Student: Let me lay out the two proteins. The target is hemerythrin from an alphaproteobacterium, and the sequence may be one domain of it: MMAARAAAEVAMTIPDPAPAGDTDRNAPRPSTLPLVEVIPSSLLDEPLAYIFADHVRQRMICSALRRFALSGKVDRREADMVVTFLSHDVPLDHEDEEMDLFPAVRRRALREDNLGVVFARLLEDHRRAQSAVDKIVAELSVQSAEVVQVSSAARELMQAYASSESGHLAIENGIVLAIARIRLTRGDLGAMARRMKARRGVAH
The binder is a nanobody of 115 residues, and this is its starting sequence: QVQLQESGGGLVQPGGSLRLSCAASGSSFRFYSLGWYRQPPGKQREWVATITIGGNTNYADSVKGRFAISRDNAKNTVYLQMNDLKPEDTAVYYCNALNRRTISWGQGTQVTVSS

Modelled complex:
């Protein structure tokens, strides 16, 4: 269980938001996206744990997007952090999964696992997510104001993205990673780690 | 921080083509997601195209089929090939580069499509 514990430890380094109004009535509310922590590069030696840790971070981003959709506005700092996560970490996660995780699991799966339908859905989810990501990034990054005003269309898109991503992550965690933990070999995991490191410019 | 400089803008007739370039200074260019945006006269800056770290591309509906984004990591450069240009493509074009911690913008290059 080291991989699961390492992923949980990464998630635990992200502080909870302070309760509203407990300290200073005029102070800005603390962000619930408190500088989402970088996953340590050493965790790339455990690629399934790395992917799981990234999914924890993705759920935190989804929570922030739901909050933005409800309020209709985002301060510049939170907007920039979400923009950089969506622009950098999401494409890397998609590539890790599409180029490494899904093919490895497909090779090791038993016929009764019926993963063809699962992978087809997950790949379509990635395509739709990328389109949504680009529009959300545009909405949050083109305004120079210290508080970004989120359009009605972008609020709907943020909510839809967060909802879709929640279901997507549940399938990846509950089905794909679960099978991967049981069936991937040390050789499979070593190859994944090497390619994931290369993708990030991390030495082997 | 990466520094970005656009070039290749100019005056072109409708139906014409231009290729914009955005040269990046600094290391680690291959690890940035890159984008092109534009600001038409009197309007807010709007998204045009994105190319991810892995090379996946996406486009705004108004430019699909006419514009192509590409990257050359050896030259630290992102390109926007613009074909079948229309008067509504007139704008200042900006590139940006994003990694996990930073967002960098170029200074912009003017594209004018004049009938």
How does the starting design sit on the target?

Tutor: First, a caution: every structure and every binding effect we discuss is computed, not measured. In the model, the nanobody lies across target helices, with a few loop contacts at the edges. In CDR1, the binder's Phe31 rests against the target's Arg199, Arg200 and Gly201, while its Ser33 hydrogen-bonds to the backbone of the target's Ser87. In CDR2, the binder's Thr50 and Asn58 hydrogen-bond to the target's Asp134, Thr52 touches Pro91, and Ile53 meets His88 and Leu92. In CDR3, the binder's Leu98 and Ile103 reach a patch around the target's Val83, and Arg100 lies along Val38 and His88. The binder's framework residues Tyr37, Arg45, Trp47 and Trp105 cover the target's Ala138, Ser141 and Val142, with Trp47 also on Asp134. This is our first working design.

Student: The first mutant is Asn99→Phe, in CDR3. How does it do?

Tutor: It is far inferior by the score. The binder's Asn99 has only marginal contact with the target's Thr84 and His88, and with Phe99 the prediction no longer settles on a reliable pose. One inference is that a large aromatic ring is too bulky for this spot. The working design is unchanged.

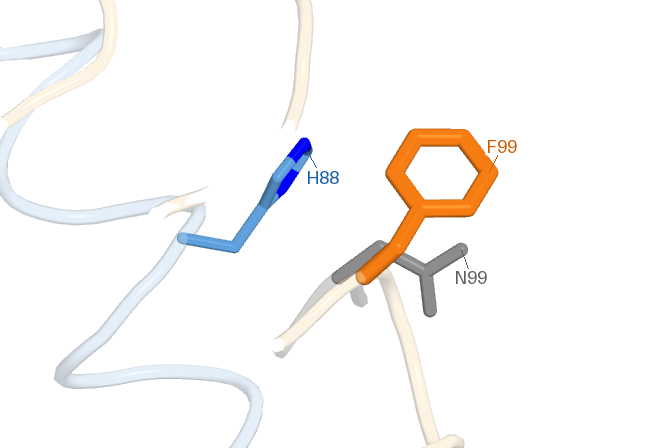
Close-up of Asn99→Phe beside the target's His88, with the old side chain gray, the new one orange and the target's residues blue. The close-ups each come from a single predicted structure, whose polar contacts are dashed; a bond that most other predictions lack is treated as absent in the text.

Student: Next is Asn56→Arg, in CDR2. What changes?

Tutor: By the score, this mutant is superior. The binder's Asn56 has no steady partner on the target, whereas Arg56 forms a salt bridge with the target's Glu98 and lies against Gln130. Nearby, the backbone of the binder's Gly54 gains a hydrogen bond to the target's Glu95. A positive charge facing an acidic stretch of helix probably accounts for the gain. Arg56 joins the working design.

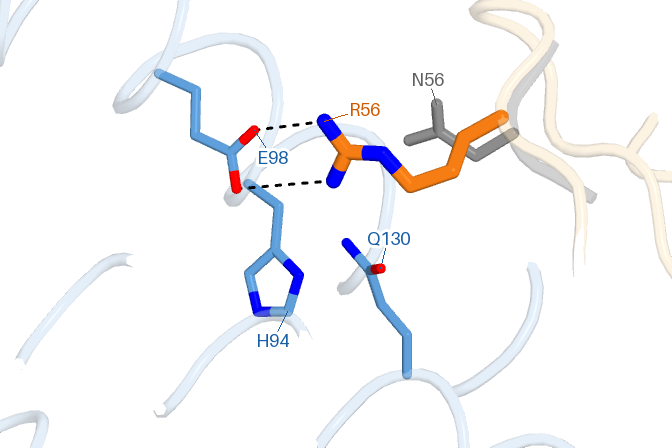
Close-up of Asn56→Arg with the target's His94, Glu98 and Gln130.

Student: Thr102→Gly removes a side chain from CDR3. Does that matter?

Tutor: The score rates it superior, though the contacts don't explain why. Residue 102 only grazes the target's Thr84 before and after. Elsewhere, the binder's Asn58 gains contact with the target's Ser131, but Arg100 loses Val38 and its backbone hydrogen bond to Thr84, and Ile103 loses Asp80. Gly102 is carried forward along with Arg56.

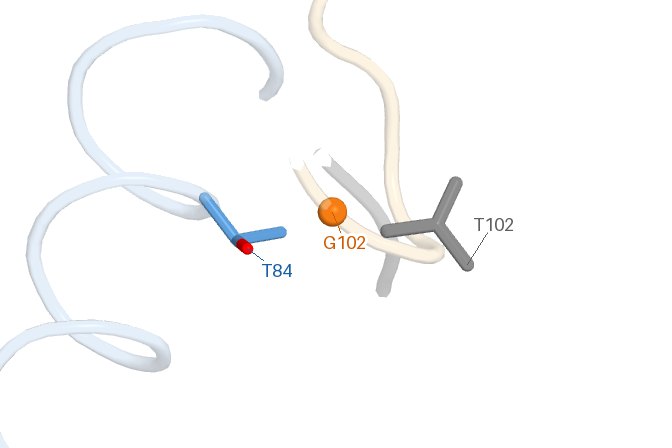
Close-up of Thr102→Gly near the target's Thr84.

Student: Now a mutant with four mutations: Thr52→Met + Gly54→Asn + Asn58→His in CDR2, and Arg100→Asp in CDR3.

Tutor: This one is far inferior by the score, and it has no dependable pose, so there are no new contacts to read. In the working design, the binder's Thr52 touches the target's Pro91, Asn58 hydrogen-bonds to Asp134, and Arg100 pairs with Asp89 while sitting near the like-charged Arg57. Asp100 would put a negative charge near the target's Asp89, a plausible problem, but the four mutations can't be separated. None is kept.

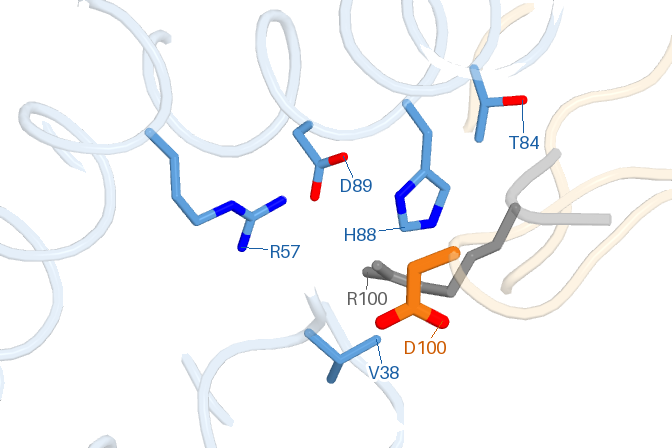
Close-up of Arg100→Asp with the target's Val38, Arg57, Thr84, His88 and Asp89.

Student: What about Thr52→Leu + Ile53→Met in CDR2, with Leu98→Pro + Arg100→Asp in CDR3?

Tutor: Again the score puts the mutant far inferior, this time with a readable interface. The binder's Leu52 moves from the target's Pro91 to Gln130, Met53 loses Leu92, and Asp100 keeps His88 but not the salt bridge with Asp89. Pro98 still touches the target's Ser87, yet the binder's Ser33 loses its hydrogen bond to that residue's backbone. The likeliest reading is several small losses adding up, with no single culprit identified. The working design stands.

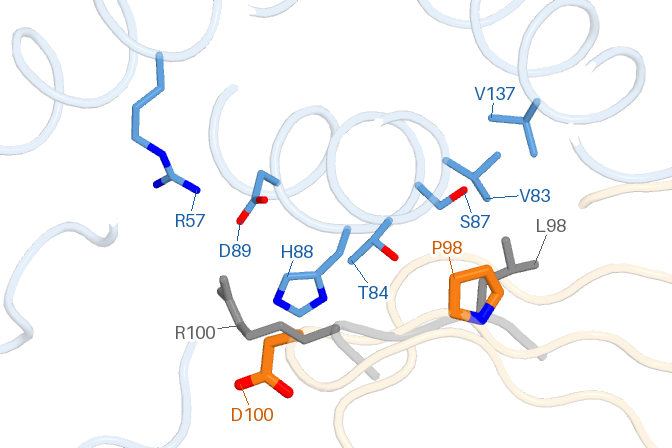
Close-up of Arg100→Asp and Leu98→Pro with the target's Arg57, Val83, Thr84, Ser87, His88, Asp89 and Val137.

Student: The next mutant is Leu34→Met in CDR1, Ile53→Ala + Asn58→Ser in CDR2, and Leu98→Ile in CDR3.

Tutor: It is level with the working design by the score, so nothing is adopted. Position 34 has no steady target contact either way. The binder's Ala53 gives up the target's Leu92, Ser58 keeps the hydrogen bond to Asp134 but drops Gln130 and Ser131, and Ile98 stays on Ser87. The binder's Thr50 also lets go of Asp134. Taken together, these changes appear to be tolerated, though one could be masking another.

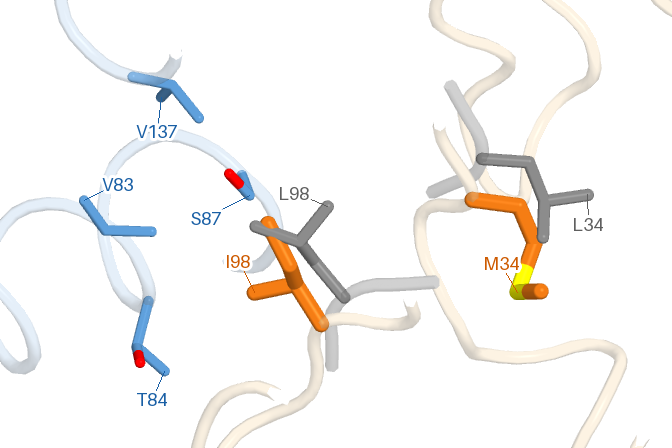
Close-up of Leu98→Ile and Leu34→Met with the target's Val83, Thr84, Ser87 and Val137.

Student: Two of those return in Ser33→Thr + Thr57→Ile + Asn58→Ser + Leu98→Ile. Does the new company change anything?

Tutor: The score finds this mutant superior. The binder's Thr33 keeps the hydrogen bond to the backbone of the target's Ser87 and adds side-chain contact with it, while Ile98 now reaches Thr84 as well as Ser87. The binder's Arg56 swings to a salt bridge with the target's Asp134, and Ile103 regains Asp80. There are costs: Ile57 loses a backbone hydrogen bond to Gln130, and Thr50 loses Asp134. Thr33's extra methyl group may help, but the gain belongs to the set. All four enter the working design.

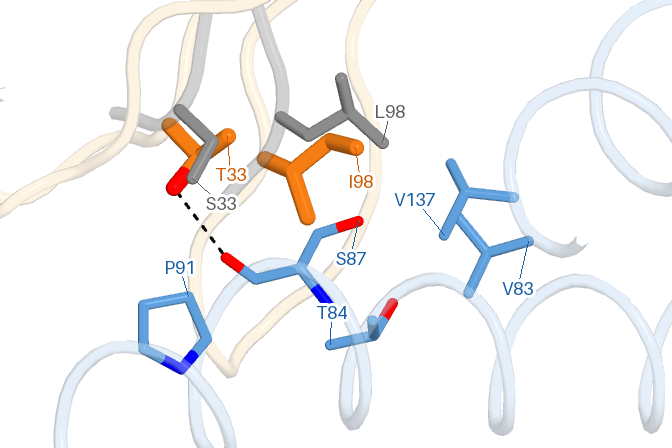
Close-up of Leu98→Ile and Ser33→Thr with the target's Val83, Thr84, Ser87, Pro91 and Val137.

Student: Arg100→Asn now tests CDR3 by itself. How much does the arginine matter?

Tutor: Very little by the score, which shows no real difference. The binder's Arg100 lies on the target's Val38 and His88; the shorter Asn100 keeps only His88. The contact with Val38 seems to contribute little to the predicted binding. Arg100 stays in the working design.

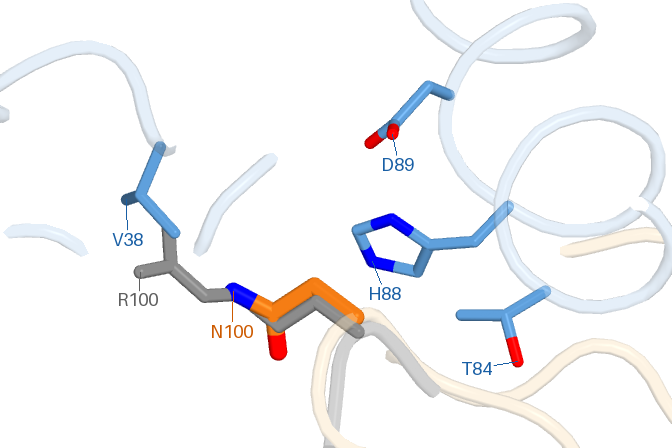
Close-up of Arg100→Asn with the target's Val38, Thr84, His88 and Asp89.

Student: And Gly102→Glu, also alone in CDR3?

Tutor: That is another tie by the score. The binder's Glu102, like Gly102, only brushes the target's Thr84, although the neighboring Ile103 picks up contact with Thr84. The side chain probably finds no strong partner here, good or bad. Gly102 remains.

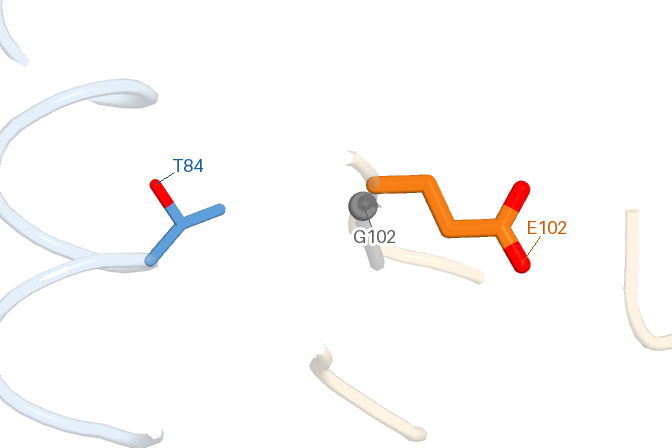
Close-up of Gly102→Glu near the target's Thr84.

Student: Position 99 comes back with Asn99→Leu. Is a smaller hydrophobic residue acceptable?

Tutor: The mutant is inferior by the score, though not by the wide margin seen with Phe99. The listed contacts are the same, with residue 99 skimming the target's Thr84 and His88, so they don't explain the drop. Perhaps a greasy side chain gains too little here to repay the loss of a polar one. Asn99 stays.

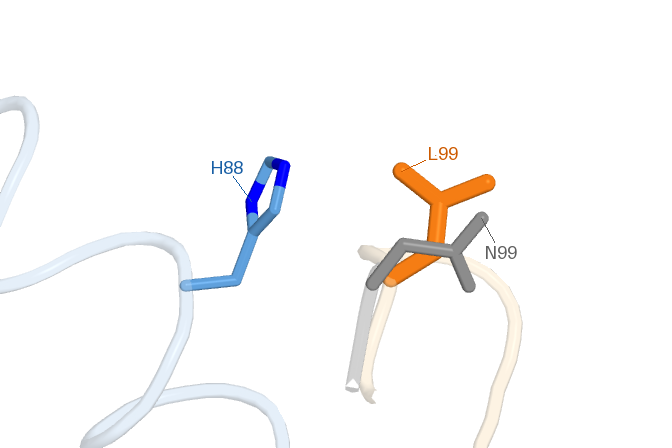
Close-up of Asn99→Leu beside the target's His88.

Student: Next, Ile53→Tyr in CDR2 is combined with Asn99→Ser + Gly102→Ser + Ile103→Thr in CDR3.

Tutor: By the score it is far inferior, even though the binder's Tyr53 touches both His88 and Leu92 of the target. Thr103 loses Asp80 and keeps only slight contact with Val83, while the binder's Phe31 lets go of Arg199 and Thr52 of Pro91. Replacing Ile103 with a smaller, more polar residue plausibly weakens the nonpolar contact, but the mutations arrive together. The working design holds.

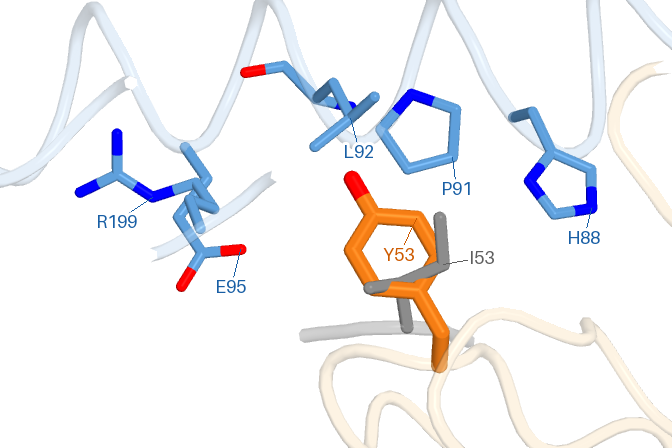
Close-up of Ile53→Tyr with the target's His88, Pro91, Leu92, Glu95 and Arg199.

Student: How about Phe31→Asp in CDR1 with Ile98→Ser + Gly102→His + Ile103→Tyr in CDR3?

Tutor: The score places it far inferior, and the whole pose shifts. The binder's Tyr103 gains hydrogen bonds to the target's Arg76 and Asp80, but Asp31 leaves the Arg199 to Gly201 stretch, and Ser98 makes only faint contacts where Ile98 sat firmly on Thr84 and Ser87. Losing two hydrophobic side chains likely outweighs the new polar bonds. Nothing is carried forward.

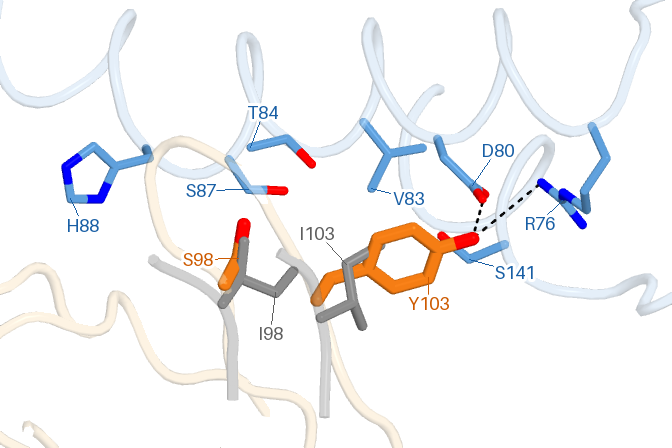
Close-up of Ile103→Tyr and Ile98→Ser with the target's Arg76, Asp80, Val83, Thr84, Ser87, His88 and Ser141.

Student: Then there is Gly54→Asn + Ser58→Asp in CDR2, with Ile98→Leu + Arg100→Lys in CDR3.

Tutor: This mutant is far inferior by the score and yields no trustworthy pose. In the working design, the binder's Ser58 hydrogen-bonds to the target's Asp134; Asp58 would bring one negative charge up to another, a likely source of repulsion. Still, the other three mutations could share the blame. The working design is kept.

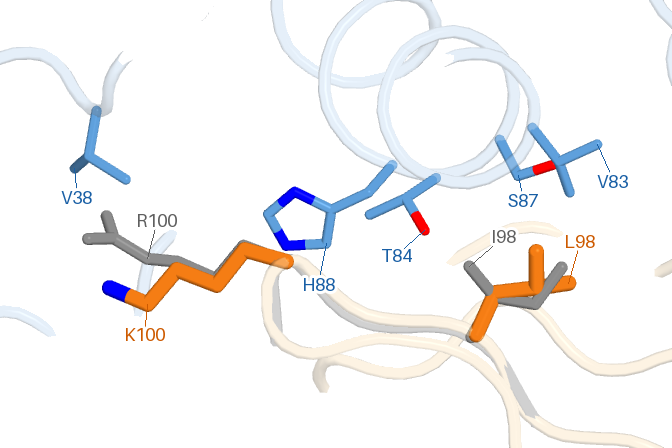
Close-up of Arg100→Lys and Ile98→Leu, with the mutant laid onto the earlier design's pose, near the target's Val38, Val83, Thr84, Ser87 and His88.

Student: What happens with Phe31→Met in CDR1 and Thr52→Ile + Ile53→Leu + Arg56→Phe in CDR2?

Tutor: It comes out far inferior by the score, despite gaining contacts. The binder's Leu53 covers the target's Pro91, Leu92 and Glu95, and Phe56 spreads over Arg127, Gln130 and Ser131. However, Met31 leaves Arg199, Arg200 and Gly201 for Leu92, and Phe56 can't form the salt bridge that Arg56 makes with Asp134. Losing that charge pairing is a reasonable suspect, not a proven one. No mutation is adopted.

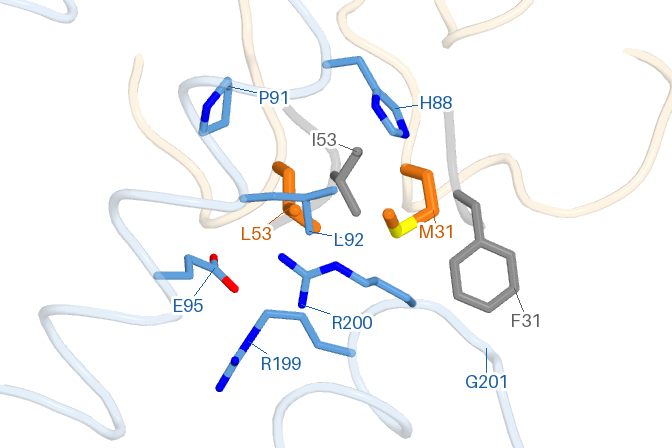
Close-up of Phe31→Met and Ile53→Leu with the target's His88, Pro91, Leu92, Glu95, Arg199, Arg200 and Gly201.

Student: Now Phe31→Val in CDR1, plus Ile98→Thr + Arg100→Tyr + Ile103→Val in CDR3.

Tutor: The mutant is inferior by the score. The binder's Val31 holds only the target's Arg200, Thr98 keeps Thr84 and Ser87, Tyr100 loosens its hold on His88, and Val103 loses Asp80 and has just slight contact with Val83. Smaller side chains at 31 and 103 probably cover less surface, though the shares can't be divided. The working design is unchanged.

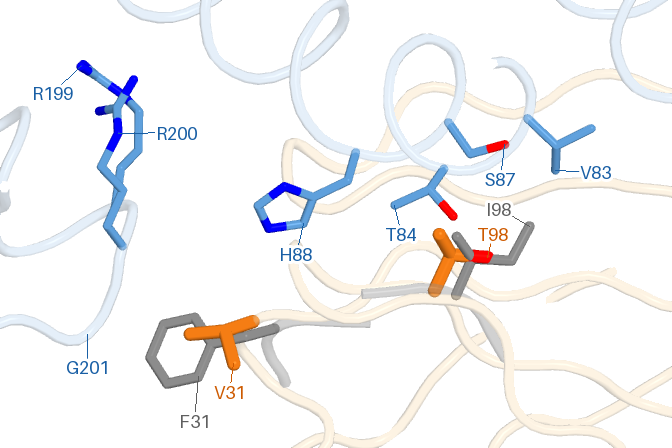
Close-up of Phe31→Val and Ile98→Thr with the target's Val83, Thr84, Ser87, His88, Arg199, Arg200 and Gly201.

Student: And Phe31→Tyr in CDR1, Thr52→Gly + Ile53→Tyr in CDR2, and Asn99→Asp in CDR3?

Tutor: The score judges it far inferior. The binder's Tyr31 adds a hydrogen bond to the backbone of the target's Gly201 but loses Arg199, and Tyr53 hydrogen-bonds to Glu95. Gly52, with no side chain, loses Pro91. That may hurt, but the contacts don't account for so large a fall. None of the four is kept.

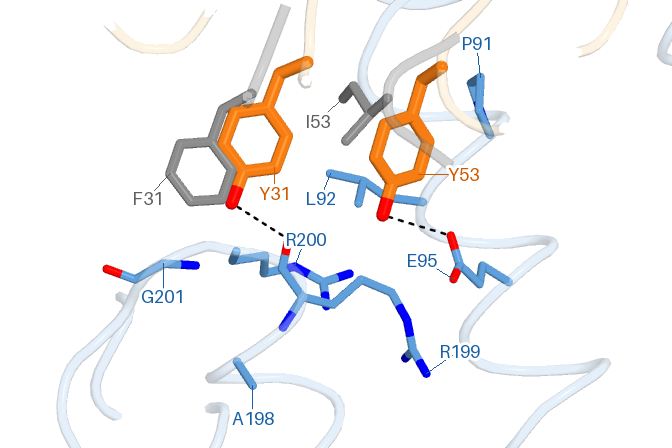
Close-up of Phe31→Tyr and Ile53→Tyr with the target's Pro91, Leu92, Glu95, Ala198, Arg199, Arg200 and Gly201.

Student: So which design ends up on top?

Tutor: The one carrying Ser33→Thr + Asn56→Arg + Thr57→Ile + Asn58→Ser + Leu98→Ile + Thr102→Gly. It is far superior to the starting design by the score, with a confidently predicted interface, though whether it really binds is unknown. Its sequence is: QVQLQESGGGLVQPGGSLRLSCAASGSSFRFYTLGWYRQPPGKQREWVATITIGGRISYADSVKGRFAISRDNAKNTVYLQMNDLKPEDTAVYYCNAINRRGISWGQGTQVTVSS

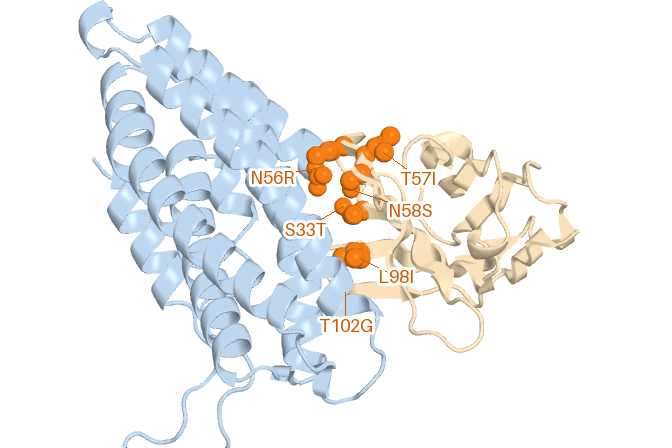
The whole final complex, with the target pale blue, the binder pale orange, and the side chains that differ from the start shown as orange spheres.

Student: What, then, does this target want from a binder?

Tutor: The predictions favor a positive charge at binder position 56, facing the target's Glu98 and Asp134; Arg56 is the clearest lesson because it was tested alone. They also favor a small polar residue at 58 beside Asp134, and Thr33 against Ser87, though both came within a group. Hydrophobic side chains suit 98 and 103, near the target's Val83, Thr84 and Ser87, and Phe31 suits the Arg199 to Gly201 edge. Every mutant that replaces Phe31 or Ile103 scores lower, but always with other mutations present. The same doubt covers Thr52 on Pro91. Ile53 looks less strict, since Ala53 appears in a mutant that ties.

As for what to avoid, Phe or Leu at 99 is predicted to hurt even alone. Acidic residues at 58 or 100 appear only in mutants that fall far behind, as does Asn54, so they're poor bets rather than settled faults. Position 100 tolerates Asn, and 102 favors Gly over Thr while accepting Glu. Finally, extra contacts alone don't promise a better prediction: several mutants gain them and still lose ground.